# Side-chain changes in a minibinder against a Sphingomonas protein

A binder at this site must cover exposed nonpolar side chains while accommodating the acidic and basic groups around them. Burying the former is generally favorable, but a charged group stripped of water needs a partner. The target is a putative nucleic-acid-binding protein from Sphingomonas, and the binder is a 66-residue miniprotein.

Target sequence: MRSVDTNVVLRLIVADDKAQVREVQTLLQNEVLHVSLTVLIEVEWVLRSAYGWRRERTAEVLTVLTDLDGLDVEEAAMVRWAAGRLAEGADFADMIHLVAARHMSGFVTFDRSLARGAGEDAPLPVETLGVS

Starting binder sequence: KKIASELYDRVKEALEKSQNGGLQDRQKEAMKRFLKRYDDDDDDDDEDVAILLLFYRILKRALSRQ

Structure prediction before any mutation:
């Protein structure tokens, strides 16, 4: 099983290079491709910042990626949780940081908005430092 | 617009054909919610077309395994 970079994943979503789209679709027909958490962070950022995608649409496509045959998305169920938080206003990269650390005893941050973004279904305890 | 409308119809038909298997309930509900929003929205932008194409890919695969 081979892992793929951000641009390979983007060709599945955005058809802005016809030859590259065909190459990626051919790969996906013939083998299973792994998508890492860090690649998903970059995919979200590129869709939002370079392509101007709305938050809810970006969350929706991230969830849809976890359902594509031929993609093995790292922590697919937790990625769907993180996409749900993105749709509700949370920062996606922050949610993925929680997913990556989920088996630790806690997560420490200076950012109250990260803790609020994670909500009651956060995968581990979140502590906010320096708050008065 | 004409191509996106034909794709929408194909996705809707494929979803109806797949009701008896091949997809989880959350996947079906996500597709139904998307199609309802797409049908109610008179804006046919690149984001929604991209998502529609991905749903079609998932549905085609599910149907081919029946």
């Amino acid at each position: 099983m081979r892992s793929v970079d951000t641009n390979v994943v983007l060709r599945l979503i955005v058809a802005d290079d016809k030859a590259q789209v065909r190459e990626v679709q051919t790969l996906l027909q013939n083998e299973v491709l792994h998508v890492s958490l860090t690649v998903l962070i970059e995919v979200e950022w590129v869709l939002r910042s370079a392509y101007g995608w709305r938050r809810e649409r970006t969350a929706e496509v991230l969830t849809v990626l976890t359902d594509l045959d031929g993609l093995d998305v790292e922590e697919a169920a937790m990625v769907r949780w993180a996409a749900g938080r993105l749709a509700e206003g949370a920062d996606f990269a922050d949610m993925i940081h929680l997913v990556a650390a989920r088996h630790m005893s806690g997560f420490v941050t200076f950012d109250r908005s990260l803790a609020r973004g994670a909500g009651e279904d956060a995968p581990l305890p979140v502590e906010t430092l320096g708050v008065s | 617009k004409k191509i996106a409308s034909e794709l929408y119809d194909r996705v809707k038909e494929a979803l109806e054909k797949s009701q008896n298997g091949g997809l989880q309930d959350r996947q079906k509900e996500a597709m139904k919610r998307f199609l309802k929003r797409y049908d109610d929205d008179d804006d046919d932008d690149d984001e929604d077309v991209a998502i529609l194409l991905l749903f079609y890919r998932i549905l085609k695969r599910a149907l081919s395994r029946q």

All structures and binding changes described here are computed, and none has been confirmed by measurement. Each variant is compared with the parent sequence, meaning the best design up to that point. Target residues are always labelled as such, and all others belong to the binder.

## The faces of helices 2 and 3

The first variant is A50G, at a helix 3 alanine that rests against target W53. Its predicted hold on the target is much looser, and no reliable bound pose emerges. Glycine removes the methyl group and makes a helix more flexible, either of which could be responsible.

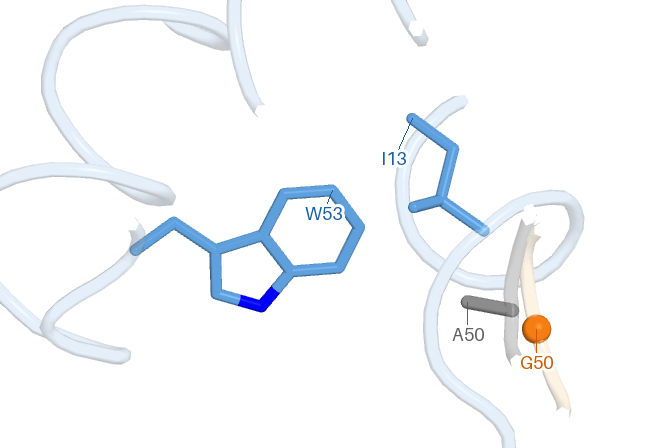
A50G is overlaid on the earlier pose near target I13 and W53, with the old side chain in gray, the new in orange and target residues in blue. Throughout, dashed lines are the polar contacts of just the one model drawn; the text follows the consensus of the predictions, so the two can differ.

R26Q+R37Q neutralizes two arginines on helix 2. R26 forms a salt bridge with target D67 and lies against target R80, while R37 pairs with target E60 and lies against target R57. The result is predicted to be a far weaker binder, again without a dependable pose. The salt bridges probably outweigh any repulsion from the target's arginines, although the two mutations cannot be judged separately.

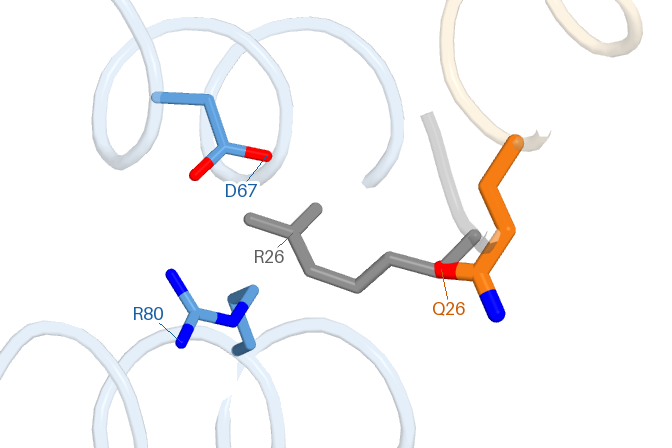
R26Q is shown with target D67 and R80.

A30Q+L53R alters a position on each helix, neither of which makes steady contact with the target. The pair is predicted to strengthen binding and becomes the parent sequence. Q30 hydrogen-bonds to the backbone of target E60 and packs against target T63, and R53 grazes target I13, V14 and A15. L54 gains contact with target I13, while I51 loses target E60. The longer polar side chains plausibly extend the interface at its edges, but neither can be credited alone.

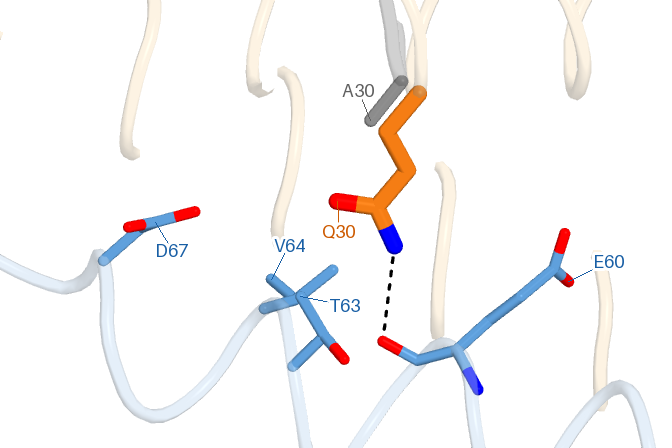
A30Q is shown with target E60, T63, V64 and D67.

In L54Y+R57Q, the leucine being replaced sits against target I13, V64 and L68, and the arginine only brushes target Q25, L28 and L68. This variant is expected to be much less able to bind. Y54 hydrogen-bonds to the backbone of target L12 and packs on it, keeping target V64 and L68 but not I13. Q57 has no steady partner, and I58 loses target D67. A bulky phenol may suit this aliphatic patch poorly, even with a hydrogen bond on offer.

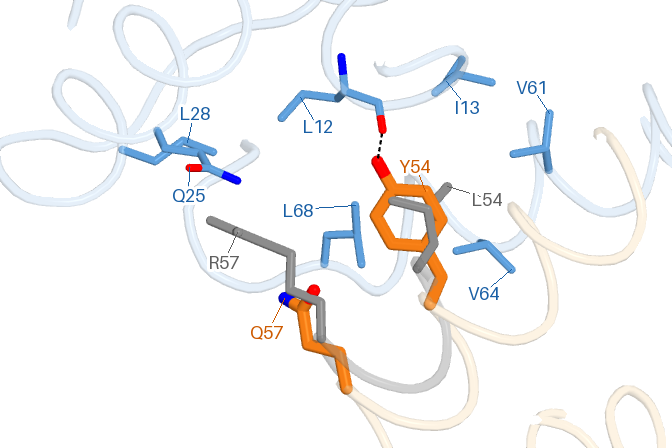
L54Y+R57Q is shown with target L12, I13, Q25, L28, V61, V64 and L68.

A50G is next made in the new parent sequence, where the alanine still packs on target W53. The modelled grip is looser. G50 only skims target I13, and although I51 now meets target W53, L54 loses target I13. The loss in both backgrounds suggests that the alanine matters for packing, helix stability or both.

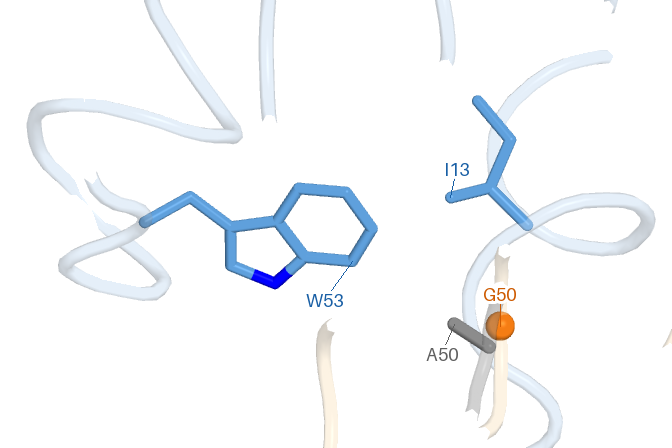
A50G is shown with target I13 and W53.

Q30E+A50V replaces the glutamine that contacts target E60 and T63 and enlarges the alanine beside target W53. The computed result is a much weaker binder. E30 keeps target T63 but loses the backbone hydrogen bond and brings a negative charge near target D67. V50 touches target I13 and W53, while L54 loses target I13 and E47 loses its bonds to target R54. Charge repulsion and crowding by the branched valine are both plausible causes.

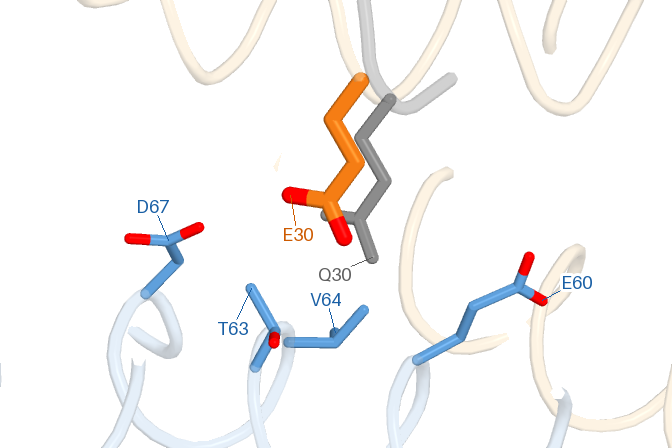
Q30E is shown with target E60, T63, V64 and D67.

## The polar rim and the nonpolar center

Q24R changes a loop residue with no steady target contact. The mutation is predicted to weaken binding. R24 forms a salt bridge with target D67, and R26 and Q27 also gain contacts there, but L54 loses target L68 and I58 loses target D67. An extra bridge to an already partnered aspartate apparently does not repay the lost helix 3 packing.

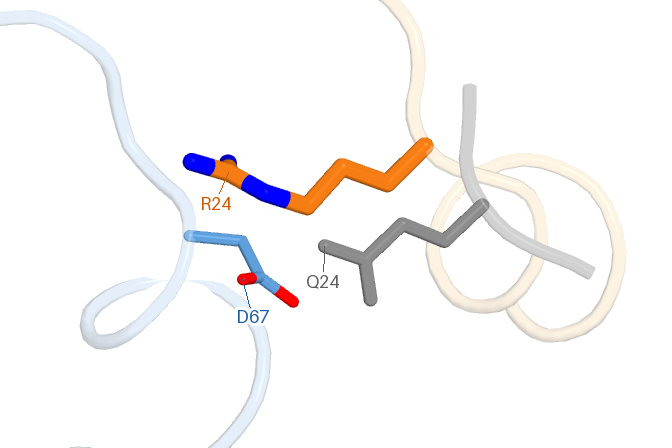
Q24R is shown with target D67.

R26K+F34R shortens the basic side chain at target D67 and R80 and replaces a phenylalanine that lightly touches target E60. The variant is expected to be far less able to bind, and it has no credible pose. Lysine may not reproduce arginine's reach and flat guanidinium group, or R34 may add unwelcome charge near target R57.

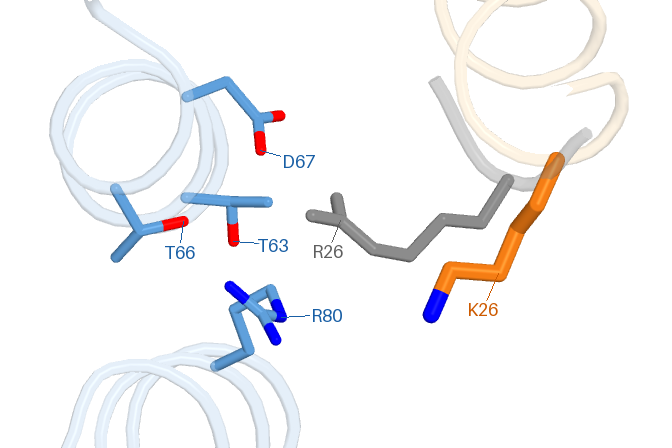
R26K is overlaid on the earlier pose near target T63, T66, D67 and R80.

L54I exchanges the leucine on target I13, V64 and L68 for its isomer. The predicted hold is looser. I54 touches the same residues, and the binder's R57 gains packing on target L68, so the contacts do not explain the loss. Together with the tyrosine variant, this hints that leucine's particular shape matters here.

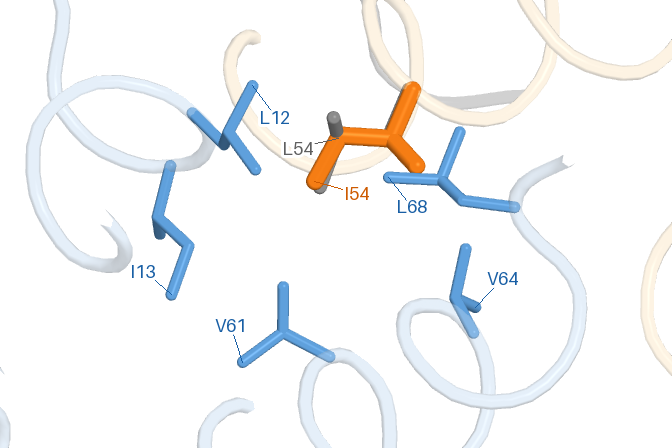
L54I is shown with target L12, I13, V61, V64 and L68.

F34Y+D48Y alters the phenylalanine near target E60 and an aspartate that packs and forms a salt bridge with target R57. The result is modelled as a far poorer binder. Both tyrosines lie against target R57, and Y34 also hydrogen-bonds to it and packs on target E60. The D48 salt bridge is gone, however, and L54 loses target I13. Aromatic contact may be a poor substitute for charge pairing at this arginine.

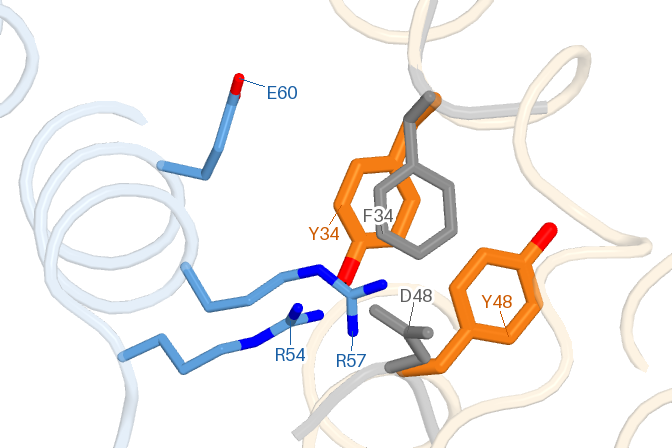
F34Y+D48Y is shown with target R54, R57 and E60.

## The acidic loop and the charged contacts of helix 3

D43E lengthens a residue in the binder's acidic loop that makes no steady target contact. It is predicted to strengthen binding and is carried forward into the parent sequence. E43 has no steady partner either, so the contacts leave the gain unexplained. An effect on loop conformation is possible.

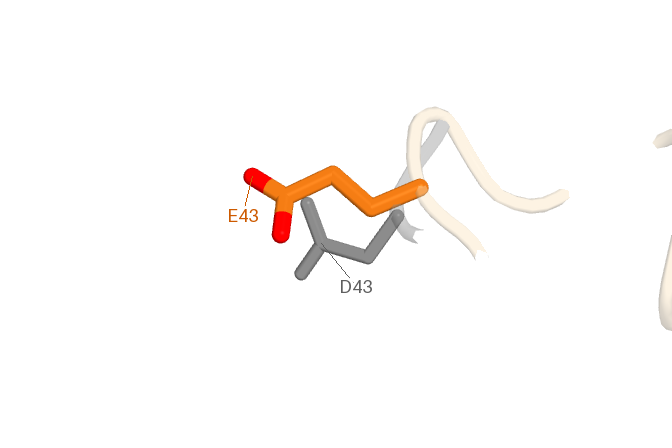
D43E is shown with no target residue close enough to be drawn.

R61K replaces an arginine that packs and forms a salt bridge with target D69. The variant is expected to be about as able to bind and is not adopted. K61 preserves both interactions, suggesting that this position does not need arginine specifically.

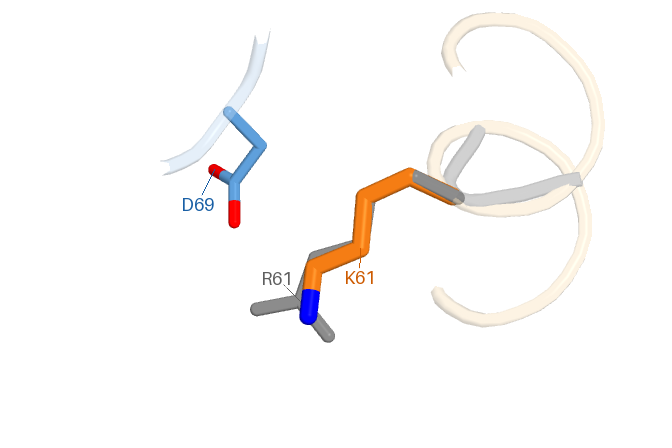
R61K is shown with target D69.

R26D+D48P reverses the charge facing target D67 and puts proline in place of the aspartate paired with target R57. The computed hold is much looser, with no trustworthy pose. Aspartate would be expected to repel target D67, while proline removes a salt bridge and may distort helix 3. Either could account for the loss.

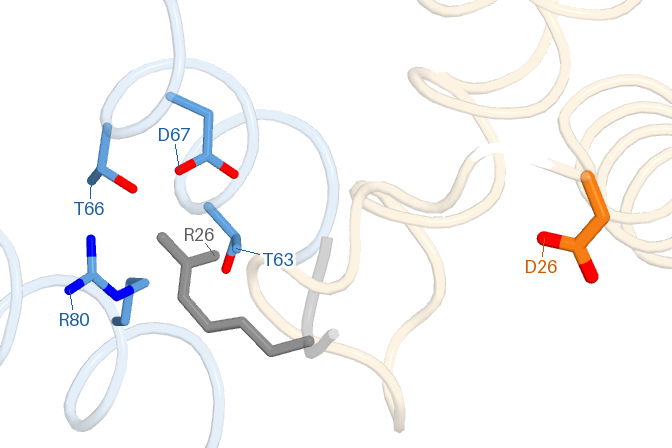
R26D is overlaid on the earlier pose near target T63, T66, D67 and R80.

D48W alone replaces that same partner of target R57. The resulting binder is predicted to be far weaker. W48 packs on the arginine without balancing its charge, and R37 loses contact with it. Added contacts from Q30 and F34 to target E60 do not compensate. This single mutation is consistent with the tyrosine and proline variants and points to a need for a small acidic residue at position 48.

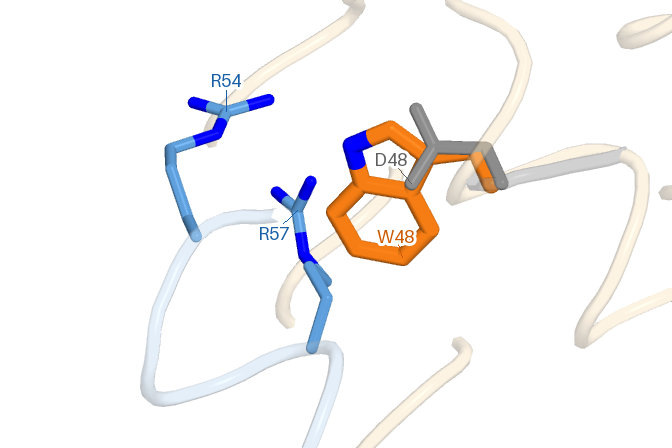
D48W is shown with target R54 and R57.

## The edges of the interface

Q30L+R57A removes the amide at target E60 and T63 and trims the arginine that brushes target Q25, L28 and L68. The pair is predicted to leave binding about as it is, and the parent sequence stays. L30 keeps target T63 without the backbone hydrogen bond, A57 has no steady contact, and Q27 gains a hydrogen bond to target D67. The bond from Q30 therefore seems dispensable, making its loss an unlikely sole explanation for Q30E+A50V.

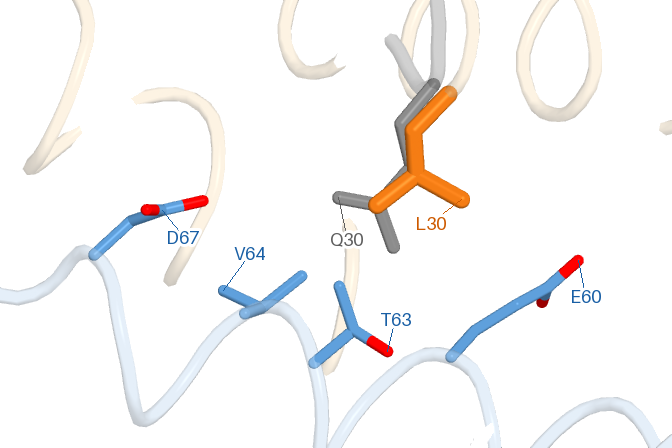
Q30L is shown with target E60, T63, V64 and D67.

E47S shortens a glutamate that packs on target W53 and R57 and binds target R54 through a salt bridge and a backbone hydrogen bond. The variant is expected to bind about equally well and is not retained. S47 keeps the packing, but neither it nor D45 pairs with target R54. New contacts may offset this, since D41 forms a salt bridge with target R57 and F34 settles against target R57 and E60.

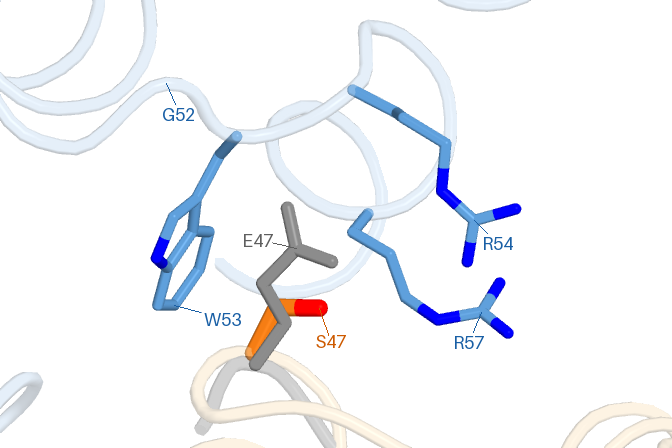
E47S is shown with target G52, W53, R54 and R57.

R61H revisits the arginine paired with target D69. The modelled hold is neither appreciably tighter nor looser, so the parent sequence stands. H61 packs on the aspartate and hydrogen-bonds to it, while R65 loses its salt bridge there. As lysine is also tolerated, a polar partner appears sufficient.

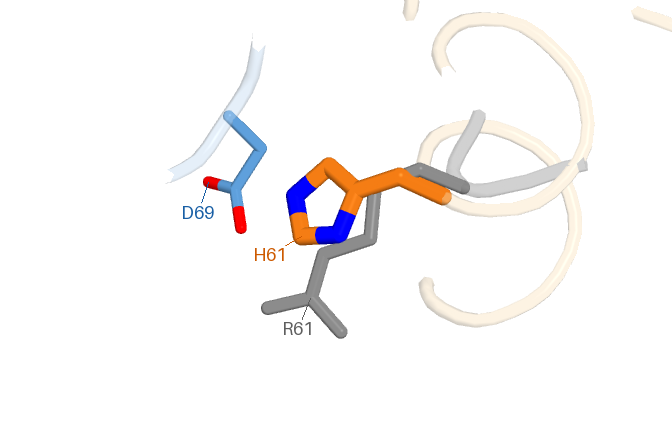
R61H is shown with target D69.

R57E reverses the charge of the binder arginine that grazes target Q25, L28 and L68. The result is predicted to bind about as tightly as the parent sequence and is not carried forward. E57 makes no steady contact. This tolerance suggests that L54Y was the main liability in L54Y+R57Q.

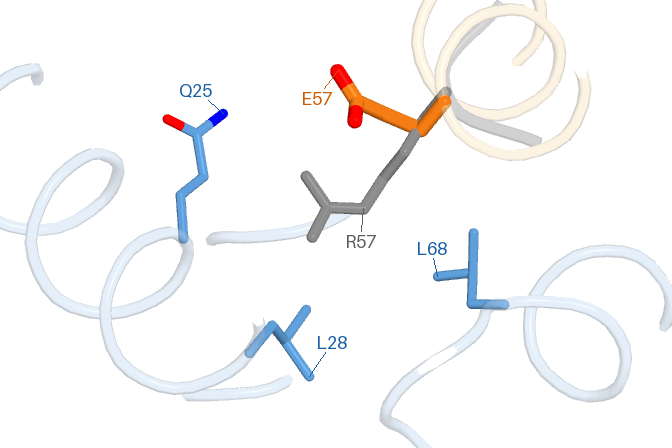
R57E is shown with target Q25, L28 and L68.

## The complete interface

The best design overall is A30Q+D43E+L53R, which is predicted to bind better than the starting sequence. Its interface is modelled with confidence, and in it R53 hydrogen-bonds to the backbone of target I13.

Final binder sequence: KKIASELYDRVKEALEKSQNGGLQDRQKEQMKRFLKRYDDDDEDDDEDVAILRLFYRILKRALSRQ

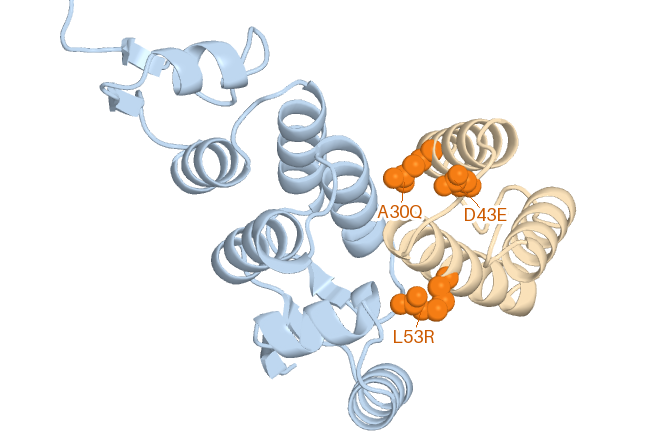
The final complex is shown with the target in pale blue, the binder in pale orange and side chains that differ from the start as orange spheres.

The predictions favor a closely fitted nonpolar center on helix 3, with alanine at position 50 against target W53 and leucine at 54 against target I13, V64 and L68. I51, F55 and I58 complete this surface but were not varied. Around it, they favor aspartate at 48 facing target R57, and arginines at 26 and 37 facing target D67 and E60, although those arginines were only changed in paired mutations. Q30 with R53 is favored at the edges, as is E43 in the loop for reasons that remain unclear.

Positions 47 and 57 appear permissive, position 30 accepts glutamine or leucine, and position 61 accepts several polar partners for target D69. The predictions argue against glycine at 50, isoleucine or tyrosine at 54, aromatic residues at 48 and arginine at 24. Less directly, they disfavor valine at 50 and acidic side chains near target D67. An added hydrogen bond or salt bridge is not expected to help when it costs central packing or an existing charge pair.